Engineer: The target is the CRM domain of At3g25440, an uncharacterized chloroplastic protein from Arabidopsis thaliana: EILTPEEHFYYLKMGLKCKNYVPVGRRGIYQGVILNMHLHWKKHQTLQVVIKTFTPDEVKEIAVELARLTGGIVLDVHEGNTIIMYRGKNYVQPPTEI

The starting design is a 67-residue minibinder: SVPAERIRFLRFIARRNPRARRALERLIERVKRGEITGDEAIEAIFDIGEKYGVDFEDSISDFRDSQ

Folding the sequences together gives this model.
């Protein structure tokens, strides 16, 4: 999904103001992180992924991987440690079963 | 130009969202007068949406498809 500049700016500002977030600790990306992101996106268009245990370059790599795993869109990596993400217009909650 | 593109975007959104239309039209006029930038205006539509209970996602997506 490719956003226009207007869409990107709009959702970035929404994401920067939103209060819902998912922390990522030393384990990095595991199933619990992915599940929490989808739980937030059930009710919200954006979220912040807060990563305190990795370097800024590693945070950028994590952002790429999260987009791949969730189908979400990375809007920005704010202050080197917070990934601002949008679920996408065509978002479908993944199934909870096998 | 960027201001003209932003005004076109805001006008498109306003036509499709009656509850927010007047507030968005006032916002467009402020951009035309140079009181705010187009980017400042786009930021303000989030606040307008919260104030009037309007979700702009569909109309924003429709703008993408109109280009």
């Amino acid at each position: 999904e490719i956003l226009t500049p207007e869409e990107h700016f709009y959702y970035l500002k929404m994401g920067l103001k939103c209060k819902n977030y998912v922390p990522v600790g030393r384990r990095g990306i595991y199933q619990g992180v992915i599940l929490n992101m989808h739980l937030h996106w059930k009710k919200h268009q954006t979220l912040q992924v807060v990563i305190k245990t990795f370097t800024p370059d590693e945070v950028k790599e994590i952002a790429v991987e999260l987009a791949r795993l969730t189908g979400g869109i990375v809007l920005d990596v704010h202050e080197g440690n917070t990934i601002i993400m949008y679920r996408g217009k065509n978002y479908v909650q993944p199934p909870t079963e096998i | 130009s960027v201001p003209a593109e932003r005004i076109r975007f805001l006008r498109f959104i306003a036509r499709r969202n009656p509850r927010a239309r007047r507030a968005l039209e006032r916002l467009i006029e402020r951009v035309k007068r140079g009181e705010i930038t187009g980017d400042e205006a786009i930021e303000a539509i989030f606040d307008i949406g919260e104030k009037y209970g309007v979700d702009f996602e569909d109309s924003i997506s429709d703008f993408r498809d109109s280009q």

How does it sit?

Analyst: Every structure and effect here is computed, not measured, and rests on how a prediction rates the interface. Binder helix 1 faces target E6, and helix 3 lies along target F9, Y10, K13, M14 and K17. Helix 4 reaches target E1, E7, Y10, Q45 and K89.

Engineer: What does E43Q+F46W do in the first round?

Analyst: Predicted affinity is about the same. In helix 3, Q43 trades target K13 for F9, while the larger W46 adds target Y10 and K13. Hydrogen bonds to target Q45 and Y86 disappear elsewhere, possibly offsetting that. The start remains the current lead.

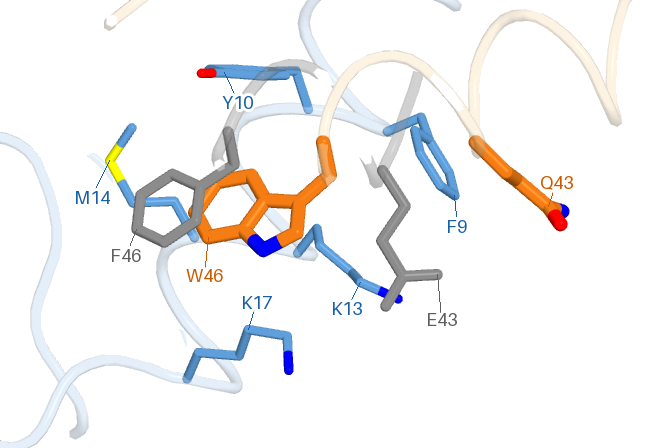
E43Q+F46W beside target F9, Y10, K13, M14 and K17, with old side chains gray, new ones orange and target residues blue. Throughout, dashed lines are the polar contacts of just the one model drawn; the description keeps to bonds found in a majority of the models.

Engineer: And F56G+R64N?

Analyst: It comes out far behind in the prediction, with no reliable placement of the binder. Asparagine cannot keep R64's salt bridges to target E1 and E7. Binder F56 only grazes target Y10, but glycine may loosen helix 4. Either swap could be responsible.

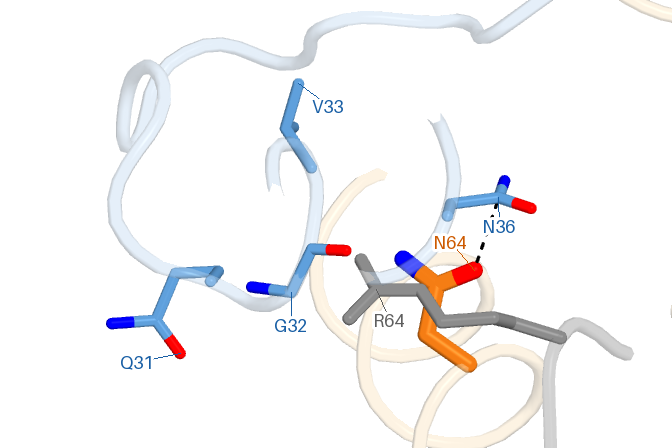
R64N near target Q31, G32, V33 and N36, with the old binder laid onto the new pose.

Engineer: What about R6K+F63E?

Analyst: Predicted affinity is far lower, and the pose is again uncertain. In the current lead, R6 forms a salt bridge with target E6, which F63 just brushes. Lysine keeps the charge, whereas glutamate at 63 may repel this acidic patch, though neither swap is isolated.

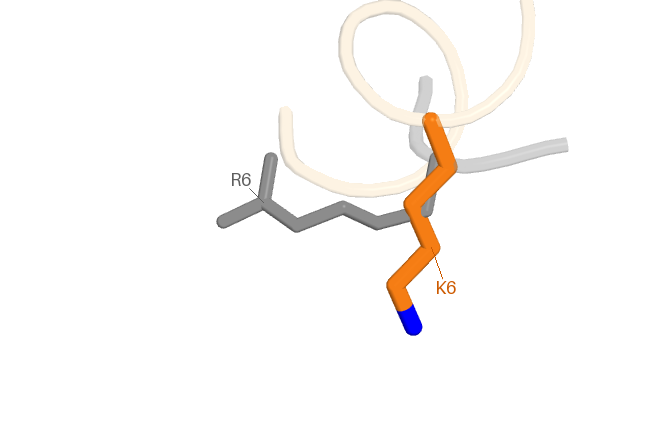
R6K, with the old binder laid onto the new pose and no target residue close enough to draw.

Engineer: How does I60V+F63Y fare?

Analyst: It comes out ahead in the prediction and becomes the current lead. In helix 4, the smaller V60 keeps target Y10 and exchanges E7 for Y11. Y63 rests against target T4, E6 and E7, where phenylalanine hardly made contact. Tyrosine's hydroxyl may suit that polar surface, but the credit belongs to the pair.

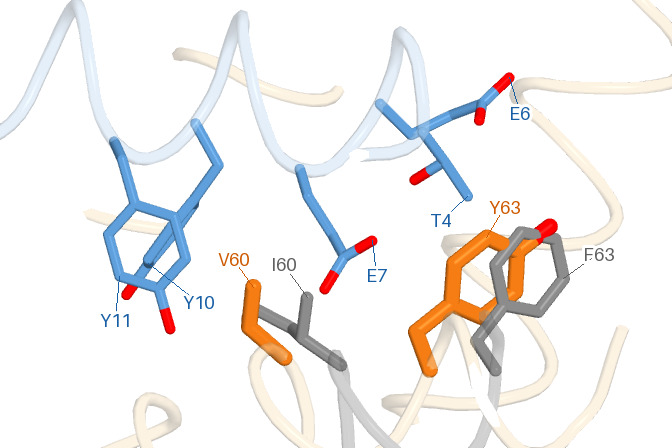
I60V+F63Y with target T4, E6, E7, Y10 and Y11.

Engineer: What happens with V2R+E5S+E57T?

Analyst: Predicted affinity is much higher, so all three carry forward. S5 replaces a negative charge near target E6 with a hydrogen bond to it, plausibly relieving repulsion. T57 gives up target M14, keeps Q45, touches Y11 and hydrogen-bonds to Y10. Binder position 2 has no lasting contact before or after. The individual contributions are unresolved.

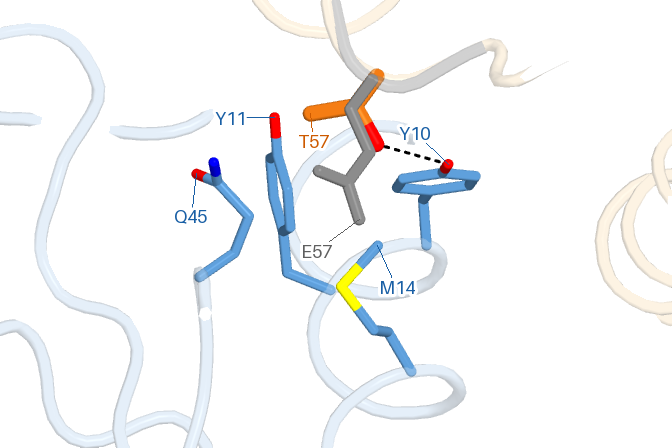
E57T with target Y10, Y11, M14 and Q45.

Engineer: And P3R+E43D+R64Y?

Analyst: That falls far behind in the prediction, and the pose shifts. Y64 meets target E6, E7 and Y10 but loses arginine's salt bridges to E1 and E7, a likely cost. The shorter D43 keeps a salt bridge to target K13 and drops the one to K17. Binder position 3 still has no steady partner.

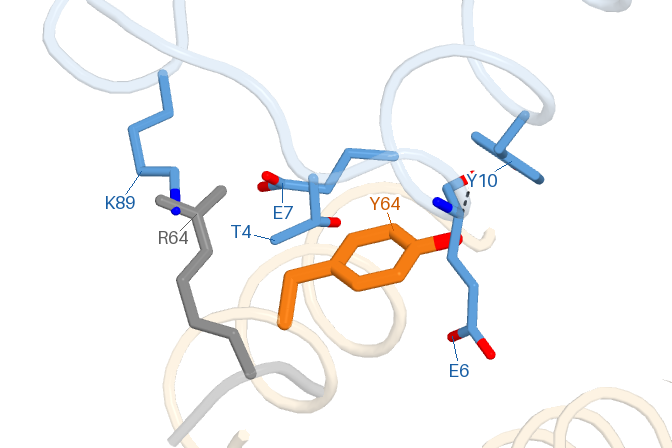
R64Y with target T4, E6, E7, Y10 and K89, the old binder laid onto the new pose.

Engineer: What does E43D+V60I give?

Analyst: Much lower predicted affinity. D43 scarcely reaches target K13 and K17, losing both salt bridges. I60 keeps target Y10 and Y11 but loses E7. Shorter reach at 43 and extra bulk at 60 may both matter.

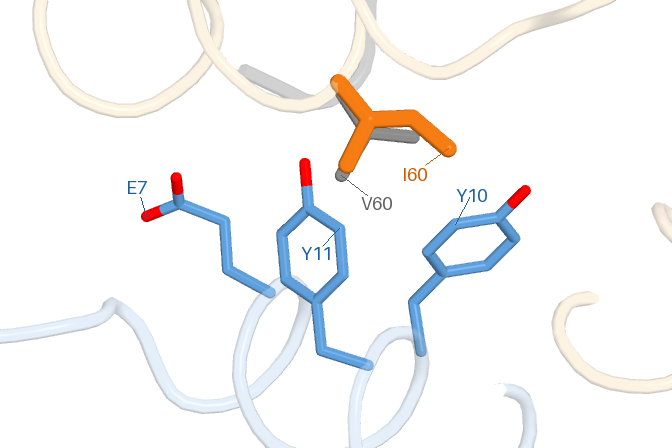
V60I with target E7, Y10 and Y11.

Engineer: How about E43W+R64K+D65K?

Analyst: The prediction puts it far behind. Each swap removes salt bridges, which probably explains the drop. W43 leans on target F9 and K13 without a charge. K64 leaves target E1 and E7 for the backbone of I2. K65 puts a positive charge beside target K89, formerly the aspartate's partner.

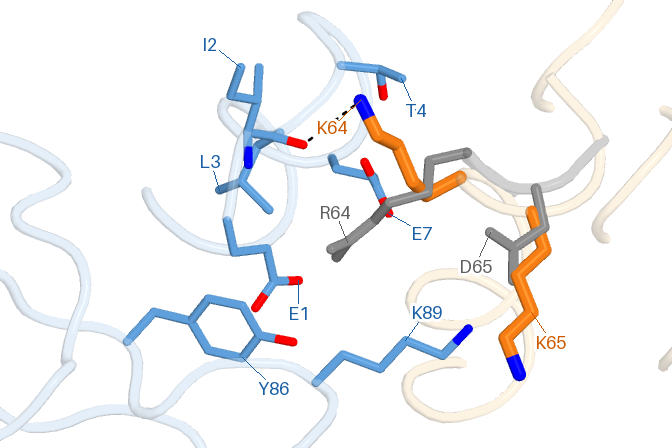
R64K+D65K with target E1, I2, E7 and K89.

Engineer: And E43D+I45L?

Analyst: Predicted affinity is essentially unchanged, so the current lead stays. D43 keeps the salt bridge to target K17 but only touches K13. Nearby in helix 3, L45 contacts target Y10 as isoleucine does.

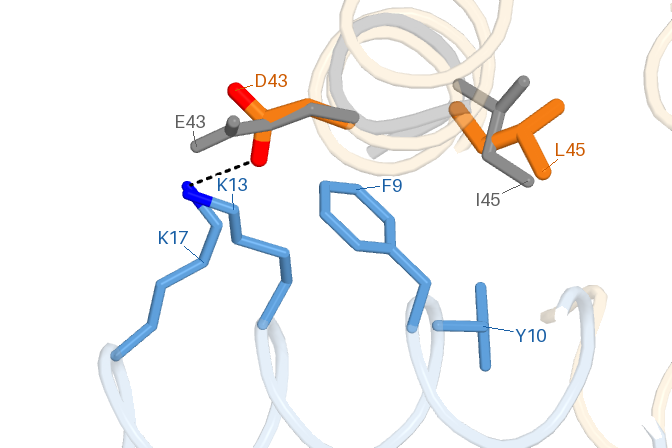
E43D+I45L with target F9, Y10, K13 and K17.

Engineer: What of E43D+I45L+T57P?

Analyst: It comes out level in the prediction. D43 again pairs with target K17, and L45 meets Y10. P57 loses threonine's hydrogen bond to target Y10 but nestles against that ring and bonds to Y11 through its backbone. Proline is probably tolerated because it sits near the start of helix 4.

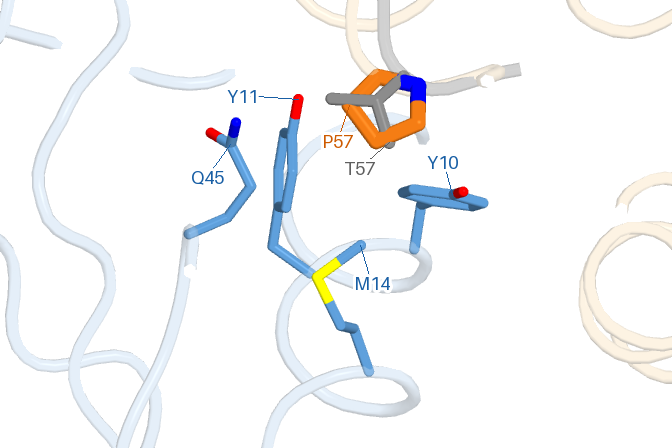
T57P with target Y10, Y11, M14 and Q45.

Engineer: What does S61Y do alone?

Analyst: Predicted affinity barely moves. This helix 4 position exchanges a hydrogen bond to target Y11 for one to Q45, while its backbone still bonds to target K89. There appears to be room for a ring, without a net benefit.

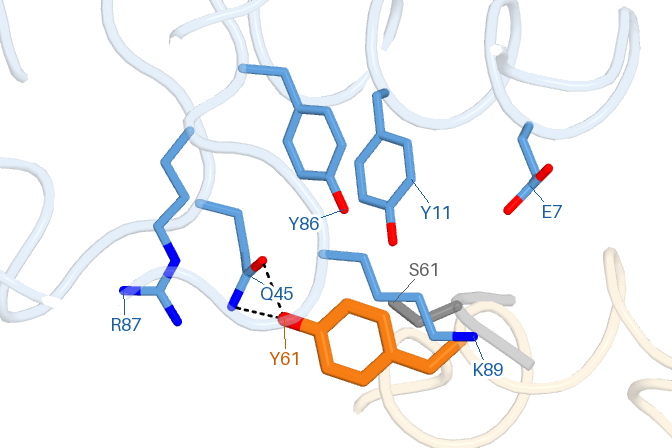
S61Y with target Y11, Q45, Y86 and K89.

Engineer: And I45L alone?

Analyst: Predicted affinity is higher, making this the current lead. Both side chains touch target Y10, so the contacts don't explain the gain. Leucine may fit the ring better or favor the helix. Since E43D+I45L is only level, E43D seems to cancel the benefit.

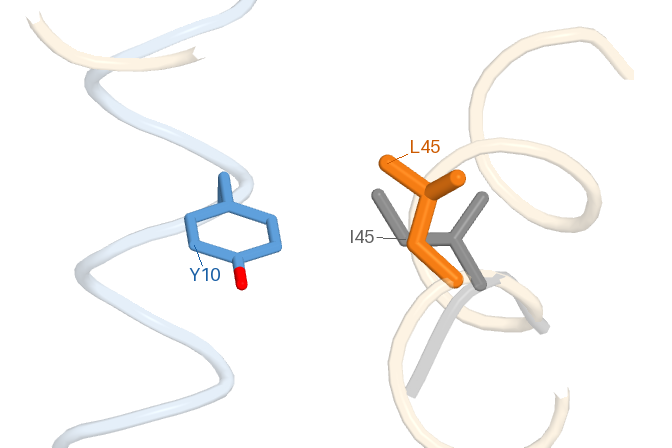
I45L beside target Y10.

Engineer: How does S61M compare?

Analyst: It ties with the current lead in the prediction. Methionine loses serine's hydrogen bond to target Y11 but keeps the backbone bond and contact with K89. That suggests the serine hydroxyl is dispensable.

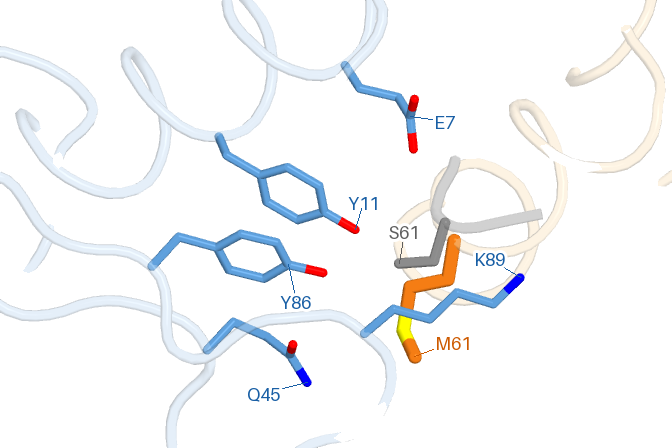
S61M with target Y11, Q45, Y86 and K89.

Engineer: What about T57I+S61I?

Analyst: There is no real change in predicted affinity. I57 adds target M14 to its contacts, and I61 lies against target Y11 and K89. Both positions lose their hydrogen bonds, so nonpolar contact may be compensating.

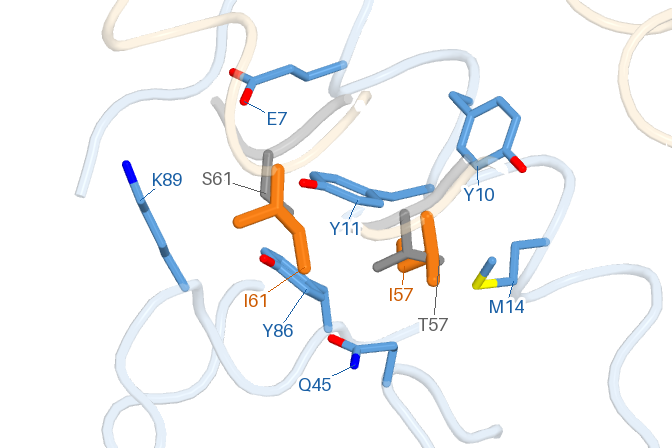
T57I+S61I with target Y11, M14, Q45 and K89.

Engineer: And a round with R6L+E43D+V60L?

Analyst: Predicted affinity is far lower. L6 loses the salt bridge to target E6, and binder S5 loses its hydrogen bond there, although binder R2 picks up a bridge. D43 pairs with target K13. L60 keeps valine's partners, but neighboring S61 loses its bonds to target Y11 and K89, perhaps through crowding. No single swap can be blamed.

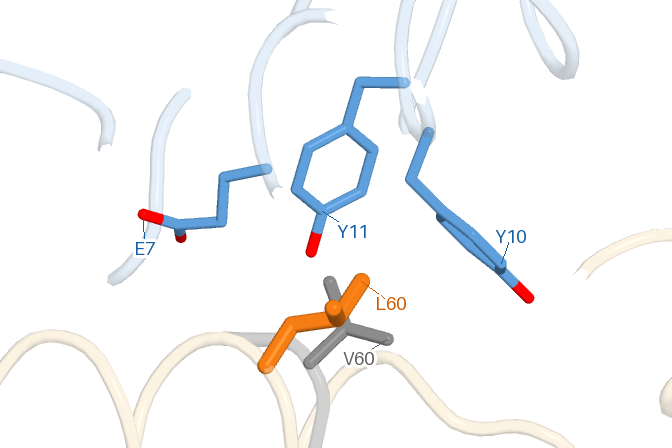
V60L with target E7, Y10 and Y11.

Engineer: What does R6E do?

Analyst: It holds level in the prediction, even though a salt bridge to target E6 becomes a meeting of like charges. New hydrogen bonds from binder T57 and R64 may compensate. The bridge looks optional, which points suspicion for the previous round toward V60L and E43D.

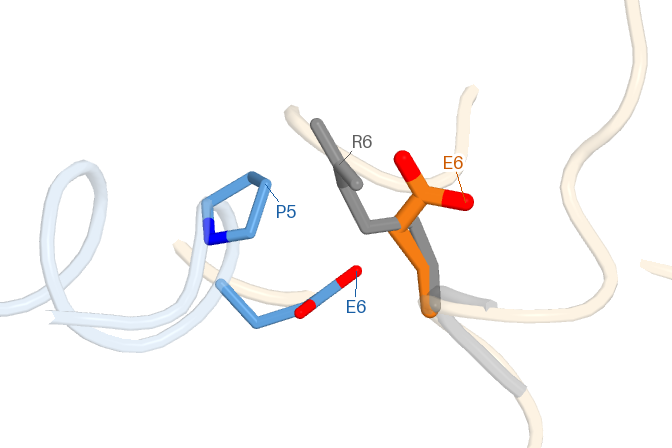
Binder swap R6E beside target P5 and E6.

Engineer: How does E43D+T57S fare?

Analyst: It comes out behind in the prediction. D43 trades contact with target K13 for a salt bridge to K17. S57 keeps target Y11 and hydrogen-bonds to Q45 instead of resting against it. Several contacts with target E6 also vanish. The apparent cost of E43D leaves serine's share unclear.

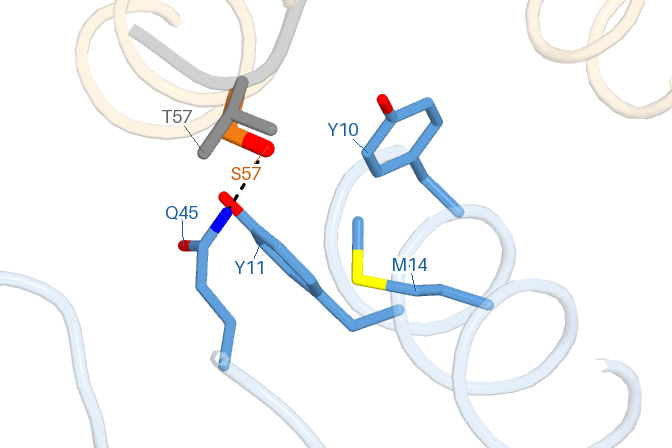
T57S with target Y10, Y11, M14 and Q45.

Engineer: And Y63L?

Analyst: Predicted affinity is much lower, from this swap alone. Leucine keeps target T4 but loses E6, and binder R6 and I42 also stop nestling against that glutamate. The tyrosine's longer, polar-tipped ring probably helps seat this part of the interface.

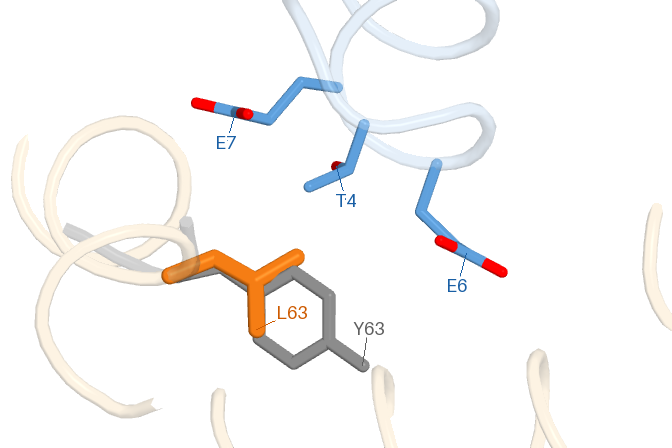
Y63L with target T4, E6 and E7.

Engineer: What happens with A44E+T57N?

Analyst: The prediction is about even, so neither swap is kept. Binder position 44 makes no consistent contact either way. N57 keeps the backbone bond to target Y11 and adds a hydrogen bond to Y10, giving up threonine's close fit against Y11 and Q45.

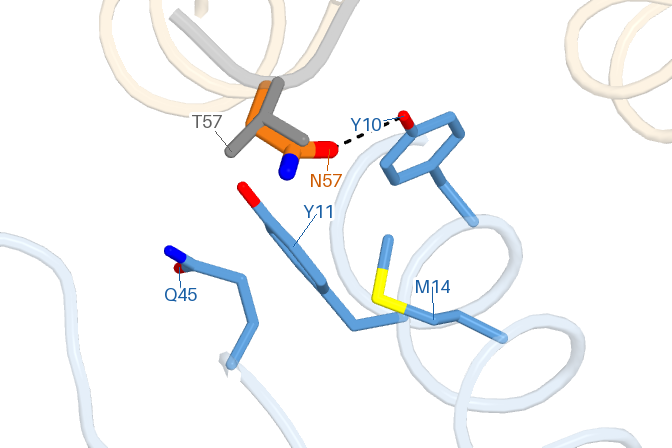
T57N with target Y10, Y11, M14 and Q45.

Engineer: Which design is best overall?

Analyst: The one carrying V2R+E5S+I45L+E57T+I60V+F63Y, with a confidently modelled interface and far higher predicted affinity than the start: SRPASRIRFLRFIARRNPRARRALERLIERVKRGEITGDEAIEALFDIGEKYGVDFTDSVSDYRDSQ

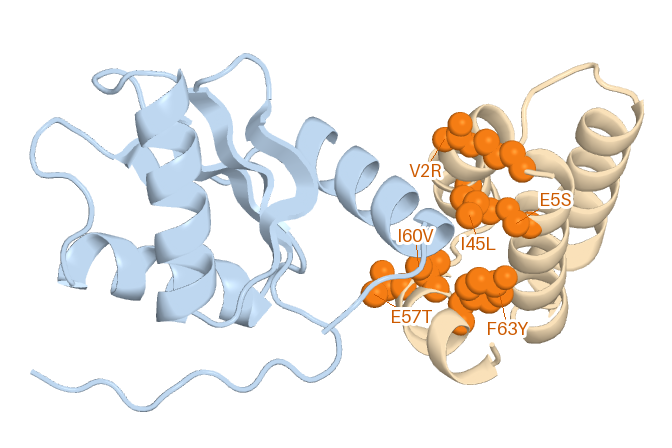
The final complex, target pale blue and binder pale orange, with side chains that differ from the start as orange spheres.

Engineer: So what does this target want from a binder?

Analyst: The predictions favor a nonpolar center around target Y10, built from binder I42, L45, F46 and V60, with Y63 covering target T4 and E6. Single swaps support leucine over isoleucine at 45 and tyrosine over leucine at 63. Compact valine at 60 is supported only by combined swaps.

Around that center, they favor matching polar partners: binder S5 for target E6, R64 for target E1 and E7, glutamate at 43 near target K13, and D62 and D65 for target K89. Binder positions 57 and 61 accept varied side chains, and position 6 tolerates a charge reversal.

Mostly through combined swaps, the predictions argue against shortening binder E43 to aspartate, enlarging V60, replacing R64, or placing glycine at 56, an acid at 5 or 63, or a positive charge at 65.